Fitting a helical minibinder to an archaeal UPF0215 protein

A binder for a greasy patch with polar borders has to solve two problems at once. It must cover the hydrophobic side chains closely, and it must offer partners to any charges and backbone groups that it takes away from water. The archaeal UPF0215 protein J4415_03865 presented such a site, built from strands and a helix rich in isoleucine, leucine and valine, with charged residues along the rim.

The target sequence was: MQNVLLKPNFRVLAIDDGSFRPGQKQKIPLVGVIYRIDGRIEGILSQKISVDALDSTEKIIEMLSDGKFLQQVSFILLQGINFAGFNIADVKRLNSVLKKPIIIVFRKFPDMDEIRNALRKFPDREKRLALIRNAGKIRKINSIHFQFIGTDEPTAREVIKKTLMHSFLPEPIRIAHLVASGMTLGQSTRP

The starting binder, 64 residues folded into three helices, was: SAEEARTERARGVVRRLVERALARARAEGDKQAEKIILQFRPNSEKMNYEQLKNLEEVLRYMLA

The two are predicted to dock like this:
């Protein structure tokens, strides 16, 4: 067994997107929060993505392109891989390009029949289904479901435990959501 | 009303925290944080009570 030593104040990057309406044409924020496990925010980053597009992967890579924050980060935490509707991240590509382990958390086990049905409207639905499948097997810790790429299950469990506070989601994911909400007010309105 | 007064107190707190977080980001040369905090400043004037409390929490994290 490879012993992955977690430093006392290791850092995670949590990524979440802002609110949007179905079919919205205006791009929405994609927010990254650099979080030290003792509760300190050490950086916030942003990009913009399109609802139901496939640009989230490249925008996450672009978010970290200068390398300054990436060097600080031990793990990347995602709330699922579906951003802005069905803007599905390629988590294997994220891991291979960024050279960082990916941990994916979500509350509800996905209903694959509902997902396939919702994807029928996309000409590239088989590509989107493959991206979902590539996130791997789903594990459970308490009421949280999770997947991991580029690390092992004991390490992923420990990272999740160290980032949970008093909720069902890691605290830095919750913070990323609140930042994105503060940037958007929850909607896009034009006269 | 009591609800309007509560919201305006929360907005006052957020205004102060925005300026503190902005000053810190500028002092540290953190251009990414500065850009995001500058968006909070006008948005806070349009927020309801719950949105203000959420933003307050973010700002306190950034300042902690």
């Amino acid at each position: 067994m490879q012993n992955v030593l977690l430093k006392p104040n290791f850092r995670v990057l949590a990524i979440d997107d802002g609110s949007f309406r179905p079919g919205q044409k205006q791009k929405i924020p994609l927010v990254g929060v650099i979080y030290r496990i003792d509760g300190r925010i050490e950086g916030i980053l942003s990009q913009k993505i399109s609802v139901d597009a496939l640009d989230s992967t490249e925008k996450i890579i672009e978010m970290l392109s200068d390398g300054k924050f990436l060097q600080q980060v031990s793990f990347i935490l995602l709330q699922g891989i579906n951003f802005a509707g069905f803007n599905i991240a390629d988590v294997k590509r994220l891991n291979s390009v960024l050279k960082k382990p990916i941990i994916i958390v979500f509350r509800k086990f996905p209903d694959m029949d509902e997902i396939r049905n919702a994807l029928r409207k996309f000409p590239d639905r088989e590509k989107r289904l493959a991206l979902i499948r590539n996130a791997g097997k789903i594990r459970k810790i308490n009421s949280i479901h999770f997947q991991f790429i580029g690390t092992d299950e004991p390490t992923a469990r420990e990272v999740i435990k160290k980032t949970l506070m008093h909720s069902f989601l890691p605290e830095p994911i919750r913070i990323a959501h609140l930042v994105a909400s503060g940037m958007t007010l929850g909607q896009s309105t034009r006269p | 009303s009591a609800e309007e007064a509560r919201t305006e107190r929360a907005r006052g707190v957020v205004r102060r925290l925005v300026e503190r977080a902005l000053a810190r980001a500028r002092a540290e040369g953190d251009k990414q944080a500065e850009k995001i905090i500058l968006q909070f400043r006008p948005n806070s004037e349009k927020m309801n009570y719950e949105q203000l409390k959420n933003l307050e929490e973010v700002l306190r994290y950034m300042l902690a």

All structures here were computed, and every statement about binding came from a prediction of interface quality, with nothing measured. Each step made one or more replacements in the baseline, meaning the best design up to that point.

1. The binder replacements Q32L, A33V, N43Y and Y61R together sent computed binding sharply down. In the baseline, Q32 and A33 lay against target L45 and I44, N43 hydrogen-bonded to the backbone of target G182 and M183, and Y61 touched target I41 and I175 while bonding to E171. The variant could not be placed reliably on the target, and the loss could not be assigned to any one replacement.

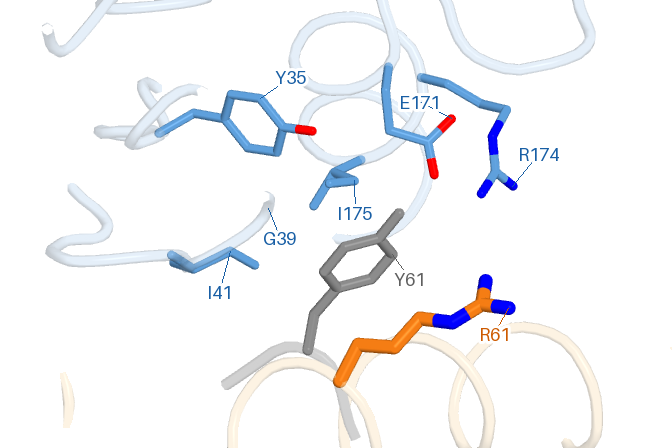
Y61R laid onto the baseline pose near target I41, E171 and I175, with the old side chain in gray, the new one in orange and target residues in blue. Here and below, any dashes link polar atoms that lie close in one sampled model; the text follows the consensus of the predictions, so the two can differ.

2. N54I, in the binder's third helix, was strongly disfavored by the calculation. The asparagine had rested against target L178, which might seem a natural partner for isoleucine, yet no convincing complex emerged. The branched side chain may have fitted poorly, though that one contact did not explain so large an effect.

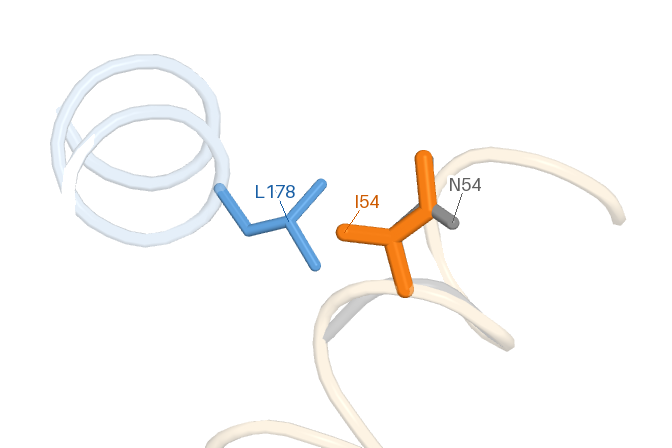
N54I laid onto the baseline pose beside target L178.

3. The predicted effect of E57P was strongly negative. Binder E57 had formed a salt bridge with target R174, despite lying near the like charge of E171. Proline removed the charge and probably distorted the third helix, since it cannot donate a backbone hydrogen bond.

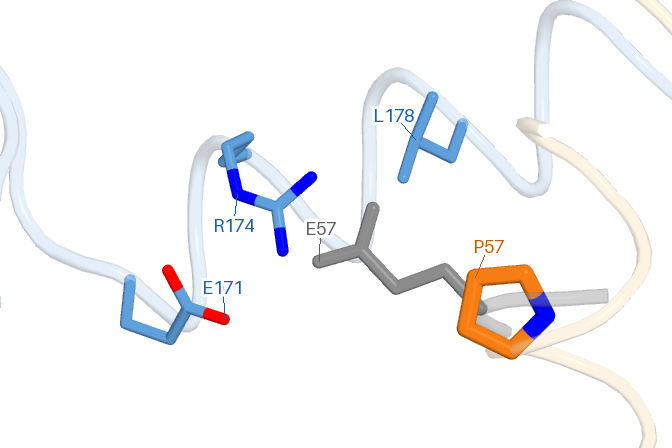
E57P with target E171, R174 and L178.

4. F40R was predicted to impair binding severely. From the binder's second helix, F40 had lain over target G182, where the lack of a side chain leaves room for a flat ring. The variant found no dependable orientation, plausibly because a charge was costly to bury there.

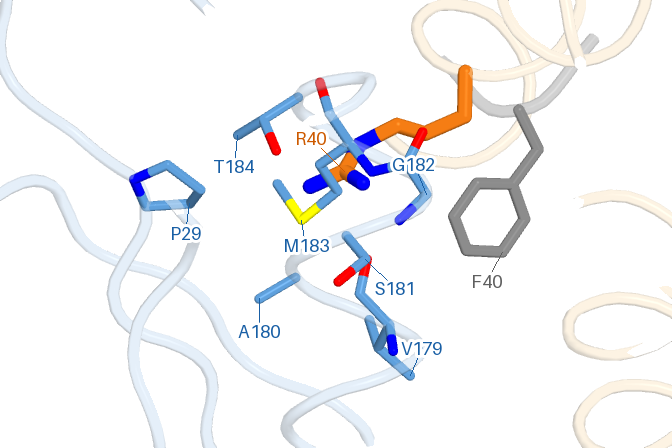
F40R laid onto the baseline pose near target V179, G182 and M183.

5. With Q32P, computed binding fell steeply. The binder's glutamine had leaned on target L45, and the variant had no well-defined bound position. Losing that contact or disturbing the second helix could have been responsible. The starting design remained the baseline.

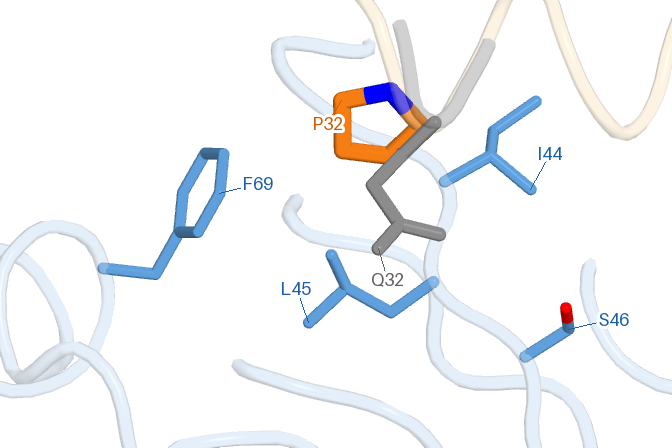
Q32P near target I44, L45, S46 and F69.

6. I36V had a positive predicted effect. Binder I36 had reached target I44, L45, S46 and M183, whereas valine, one carbon smaller, kept only I44 and M183. The position stayed hydrophobic, but the contacts did not reveal why less reach helped. V36 was carried forward.

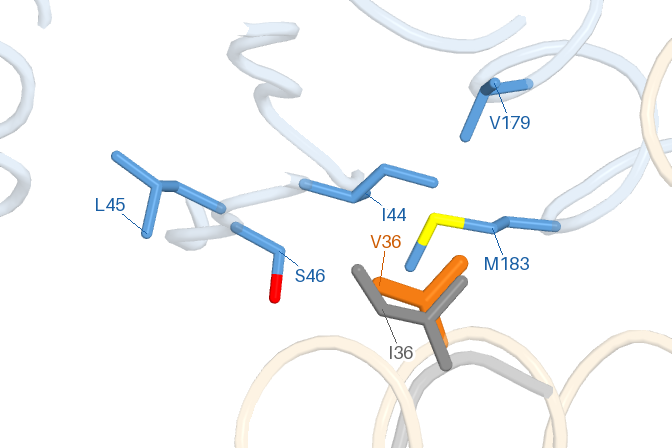
I36V among target I44, L45, S46, V179 and M183.

7. The calculation favored F40W. In the baseline, binder F40 covered target V179, G182 and M183. Tryptophan kept those contacts and added a hydrogen bond to the backbone of V179, suggesting that a ring bearing an NH donor suited this mostly nonpolar spot. Nearby, binder K35 gained a hydrogen bond to the backbone of target S46. W40 joined the baseline.

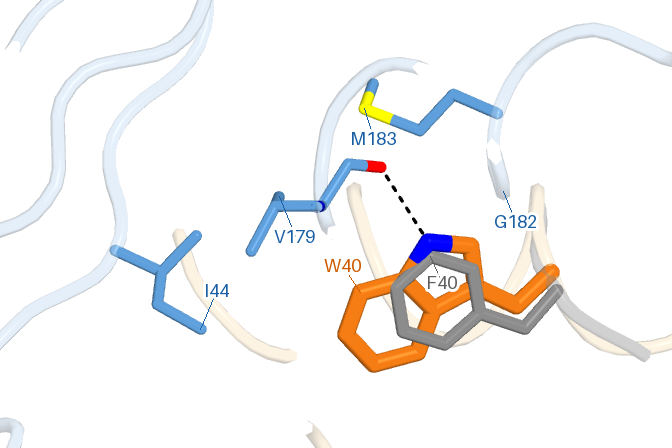
F40W against target I44, V179, G182 and M183.

8. A64N left computed binding essentially unchanged. The binder's last residue went from grazing target R40 to making a backbone hydrogen bond with it. Such a bond at an exposed chain end may be worth little in competition with water, and the replacement was not kept.

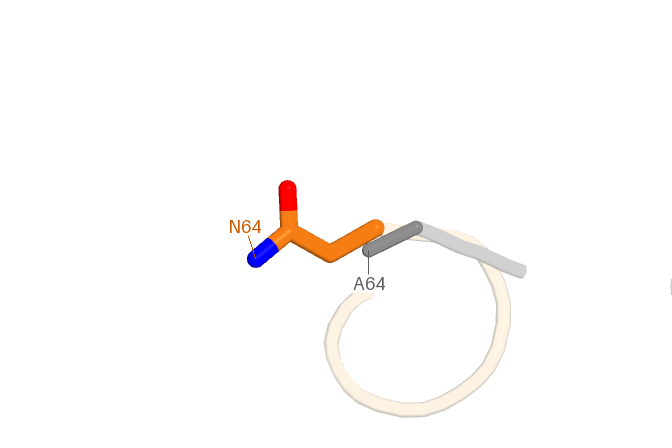
A64N, with no target residue close enough to be drawn.

9. Combining M47A, E50D, N54M and E57A had a large negative effect on predicted binding. Binder M47 had touched target G182, N54 had met L178, and E57 had paired with R174, while E50 had no consistent partner. The two alanines may have stripped away useful contacts, but without a trustworthy model of the complex or separate tests, the cause stayed open.

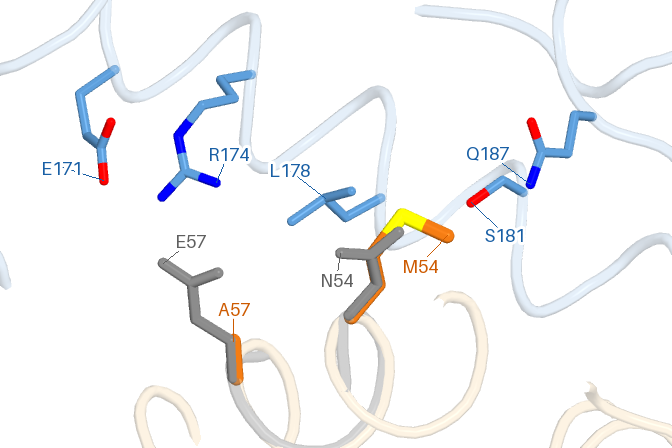
N54M and E57A laid onto the baseline pose near target E171, R174 and L178.

10. Computed binding also dropped far with Q39E, N54K, E57R and M62F. Binder Q39 had brushed target M183, and M62 had sat against I44. The replacements at 54 and 57 would put positive charges by target L178 and R174, turning a salt bridge into a likely repulsion. That was only one candidate explanation, as the variant's placement was uncertain.

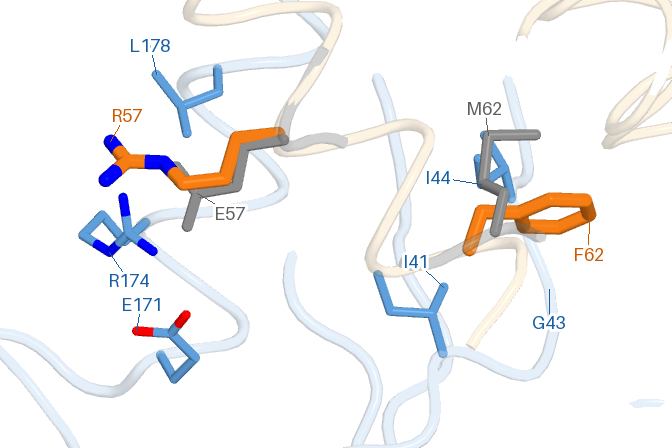
E57R and M62F with target I41, I44, E171, R174 and L178.

11. The set Q32E, A33L, K35E and E57I was heavily disfavored by the calculation. Binder Q32, A33 and K35 had lined the target strand from I44 to S46, with K35 hydrogen-bonding to S46. New negative charges and added bulk may have spoiled that fit, and the salt bridge from E57 to target R174 was again removed. The baseline still carried just I36V and F40W.

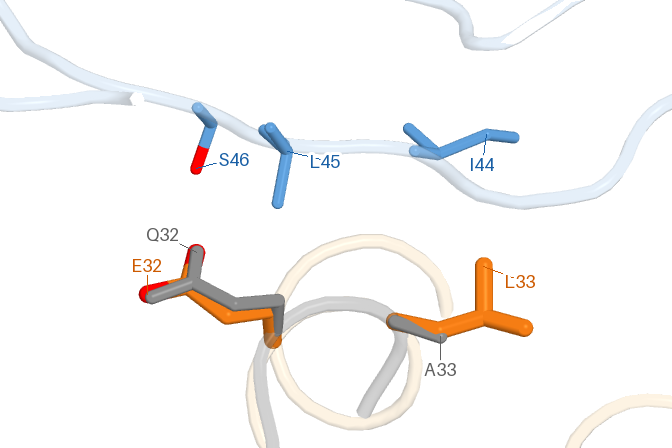
Q32E and A33L beside target I44, L45 and S46.

12. V36I, K46R, Y61R and M62L were together predicted to improve binding. Binder I36 regained target L45 and S46, R46 reached G186, and L62 touched I41 as well as I44. At binder position 61, the tyrosine's hydrogen bond to target E171 became a salt bridge, and the arginine also bonded to the backbone of G39, although it sat near the positive R174. Elsewhere, binder A33 settled against target I44 and binder V58 lost target V179. All four replacements were kept, with none individually proven. Y61R had also been in the disfavored set of step 1, and V36I reversed step 6, so their value may have depended on their neighbors, or been outweighed by the accompanying replacements.

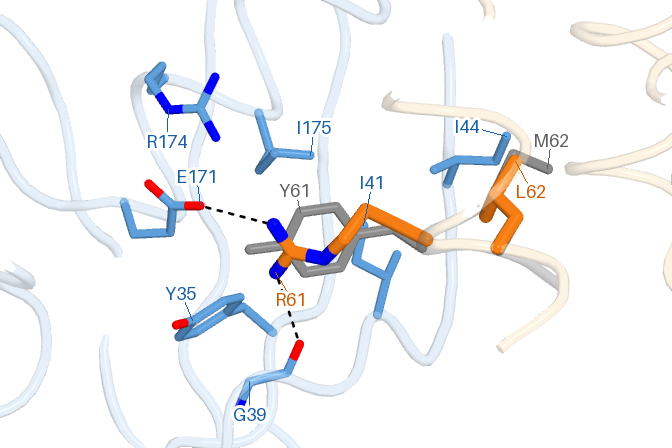
Y61R and M62L near target G39, I41, I44, E171 and R174.

13. The predicted effect of A5E was neutral. Neither residue at this position in the binder's first helix made lasting contact with the target, which fitted the lack of response. The baseline kept A5.

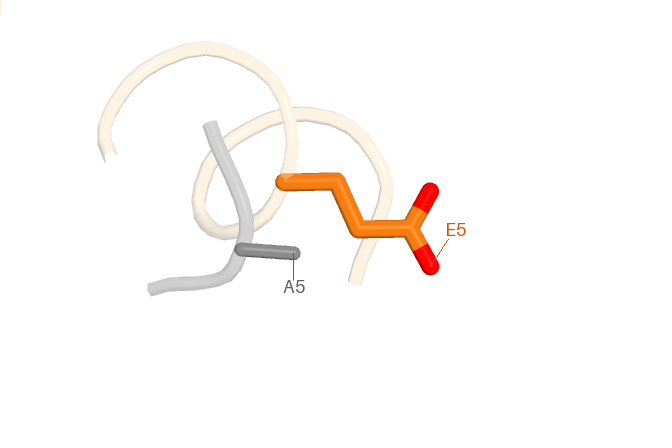
A5E, with no target residue near enough to show.

14. N43F brought computed binding down sharply. Binder N43 had hydrogen-bonded to the backbone of target G182 and M183, near the end of a helix, and touched Q187. A phenyl ring cannot supply those bonds and needs more room, which probably explained why no stable placement was found. The N43Y replacement in step 1 may have faced a similar problem.

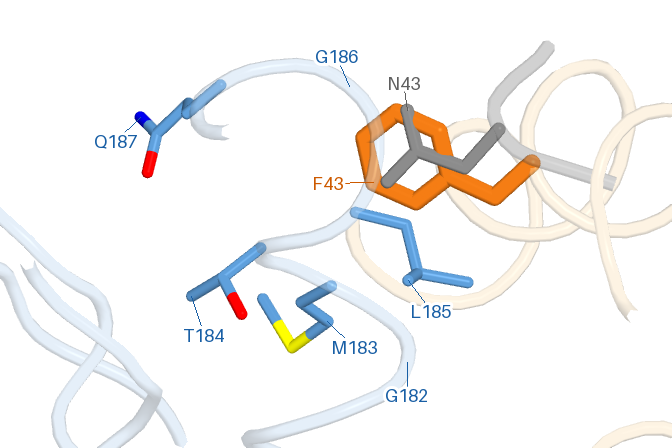
N43F beside the target stretch from G182 to Q187.

15. The calculation strongly disfavored I36R. Binder I36 had nestled among target I44, L45, S46 and M183, and the arginine variant gave no credible complex. This spot had accepted both isoleucine and valine, so it appeared to need a compact hydrophobic group and to tolerate a long, charged one poorly.

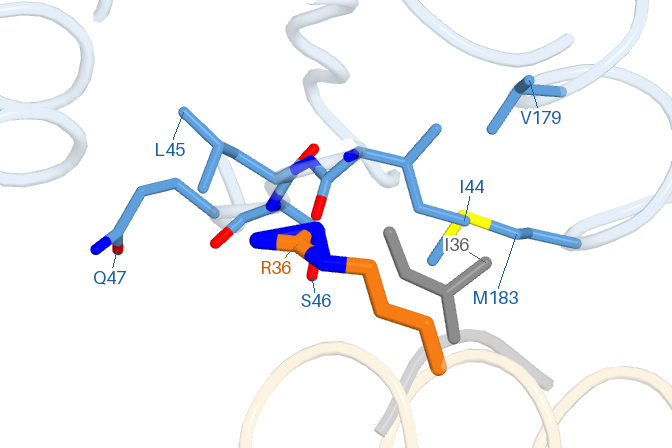
I36R laid onto the baseline pose among target I44, L45, S46 and M183.

16. With P42K and S44A, computed binding went up. Neither binder position had a steady target contact before or after. Both new residues favor helices more than the old ones, so they may have acted by steadying the second helix. Elsewhere, binder Q32 gained hydrogen bonds to the backbone of target S46 and M63, and binder V58 recovered target V179. Binder K35 lost its bond to the S46 backbone, and binder L62 lost target I44. Both replacements were retained.

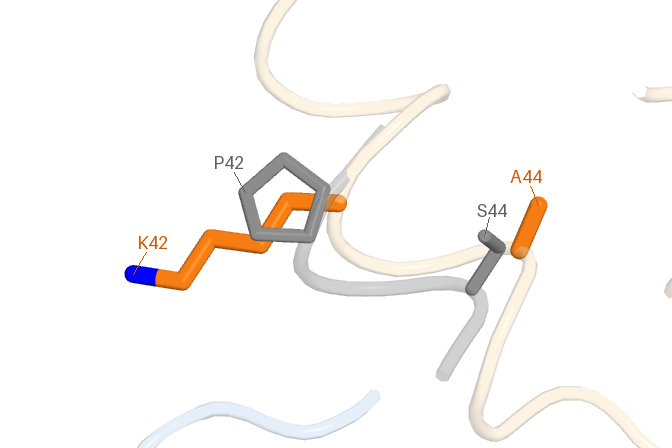
P42K and S44A, with no target residue close enough to appear.

The design from step 16 was the best overall, with predicted binding far above that of the start and a confidently modelled interface. It carried F40W, P42K, S44A, K46R, Y61R and M62L, while position 36 had returned to isoleucine.

Its sequence was: SAEEARTERARGVVRRLVERALARARAEGDKQAEKIILQWRKNAERMNYEQLKNLEEVLRRLLA

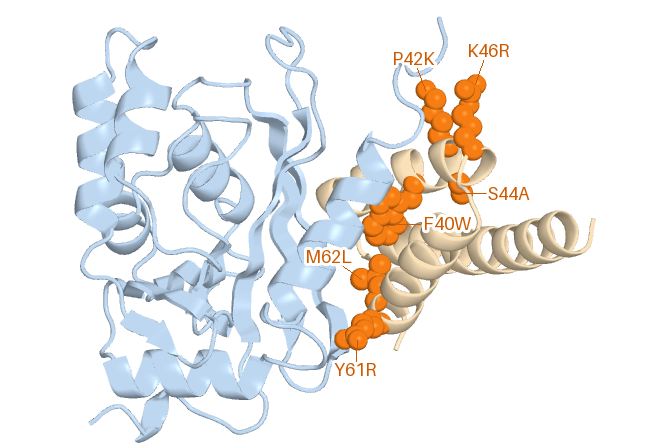
The final complex, with the target in pale blue, the binder in pale orange and side chains that differ from the start as orange spheres.

For this target, the predictions favored a hydrophobic center carried by the binder's second helix. That meant isoleucine or valine at 36 against target I44 and M183, and an aromatic ring at 40 over target G182, preferably tryptophan with its bond to the V179 backbone. On the third helix, binder V58 and L62 extended the nonpolar cover to target L178, V179 and I41.

Around that center, the predictions favored specific polar residues on the binder: asparagine at 43 for the backbone of target G182 and M183, asparagine at 54 beside L178, and glutamine at 32 along the strand. Glutamate at 57 paired with target R174, and every variant lacking it fared badly, though each also introduced proline or other replacements. Arginine at 61 facing target E171, and helix-friendly residues at 42 and 44, were favored as parts of combinations. The clearest things to avoid, according to the calculation, were arginine at 36 or 40, proline at 32 or 57, and swapping the asparagines at 43 or 54 for bulkier hydrophobic side chains.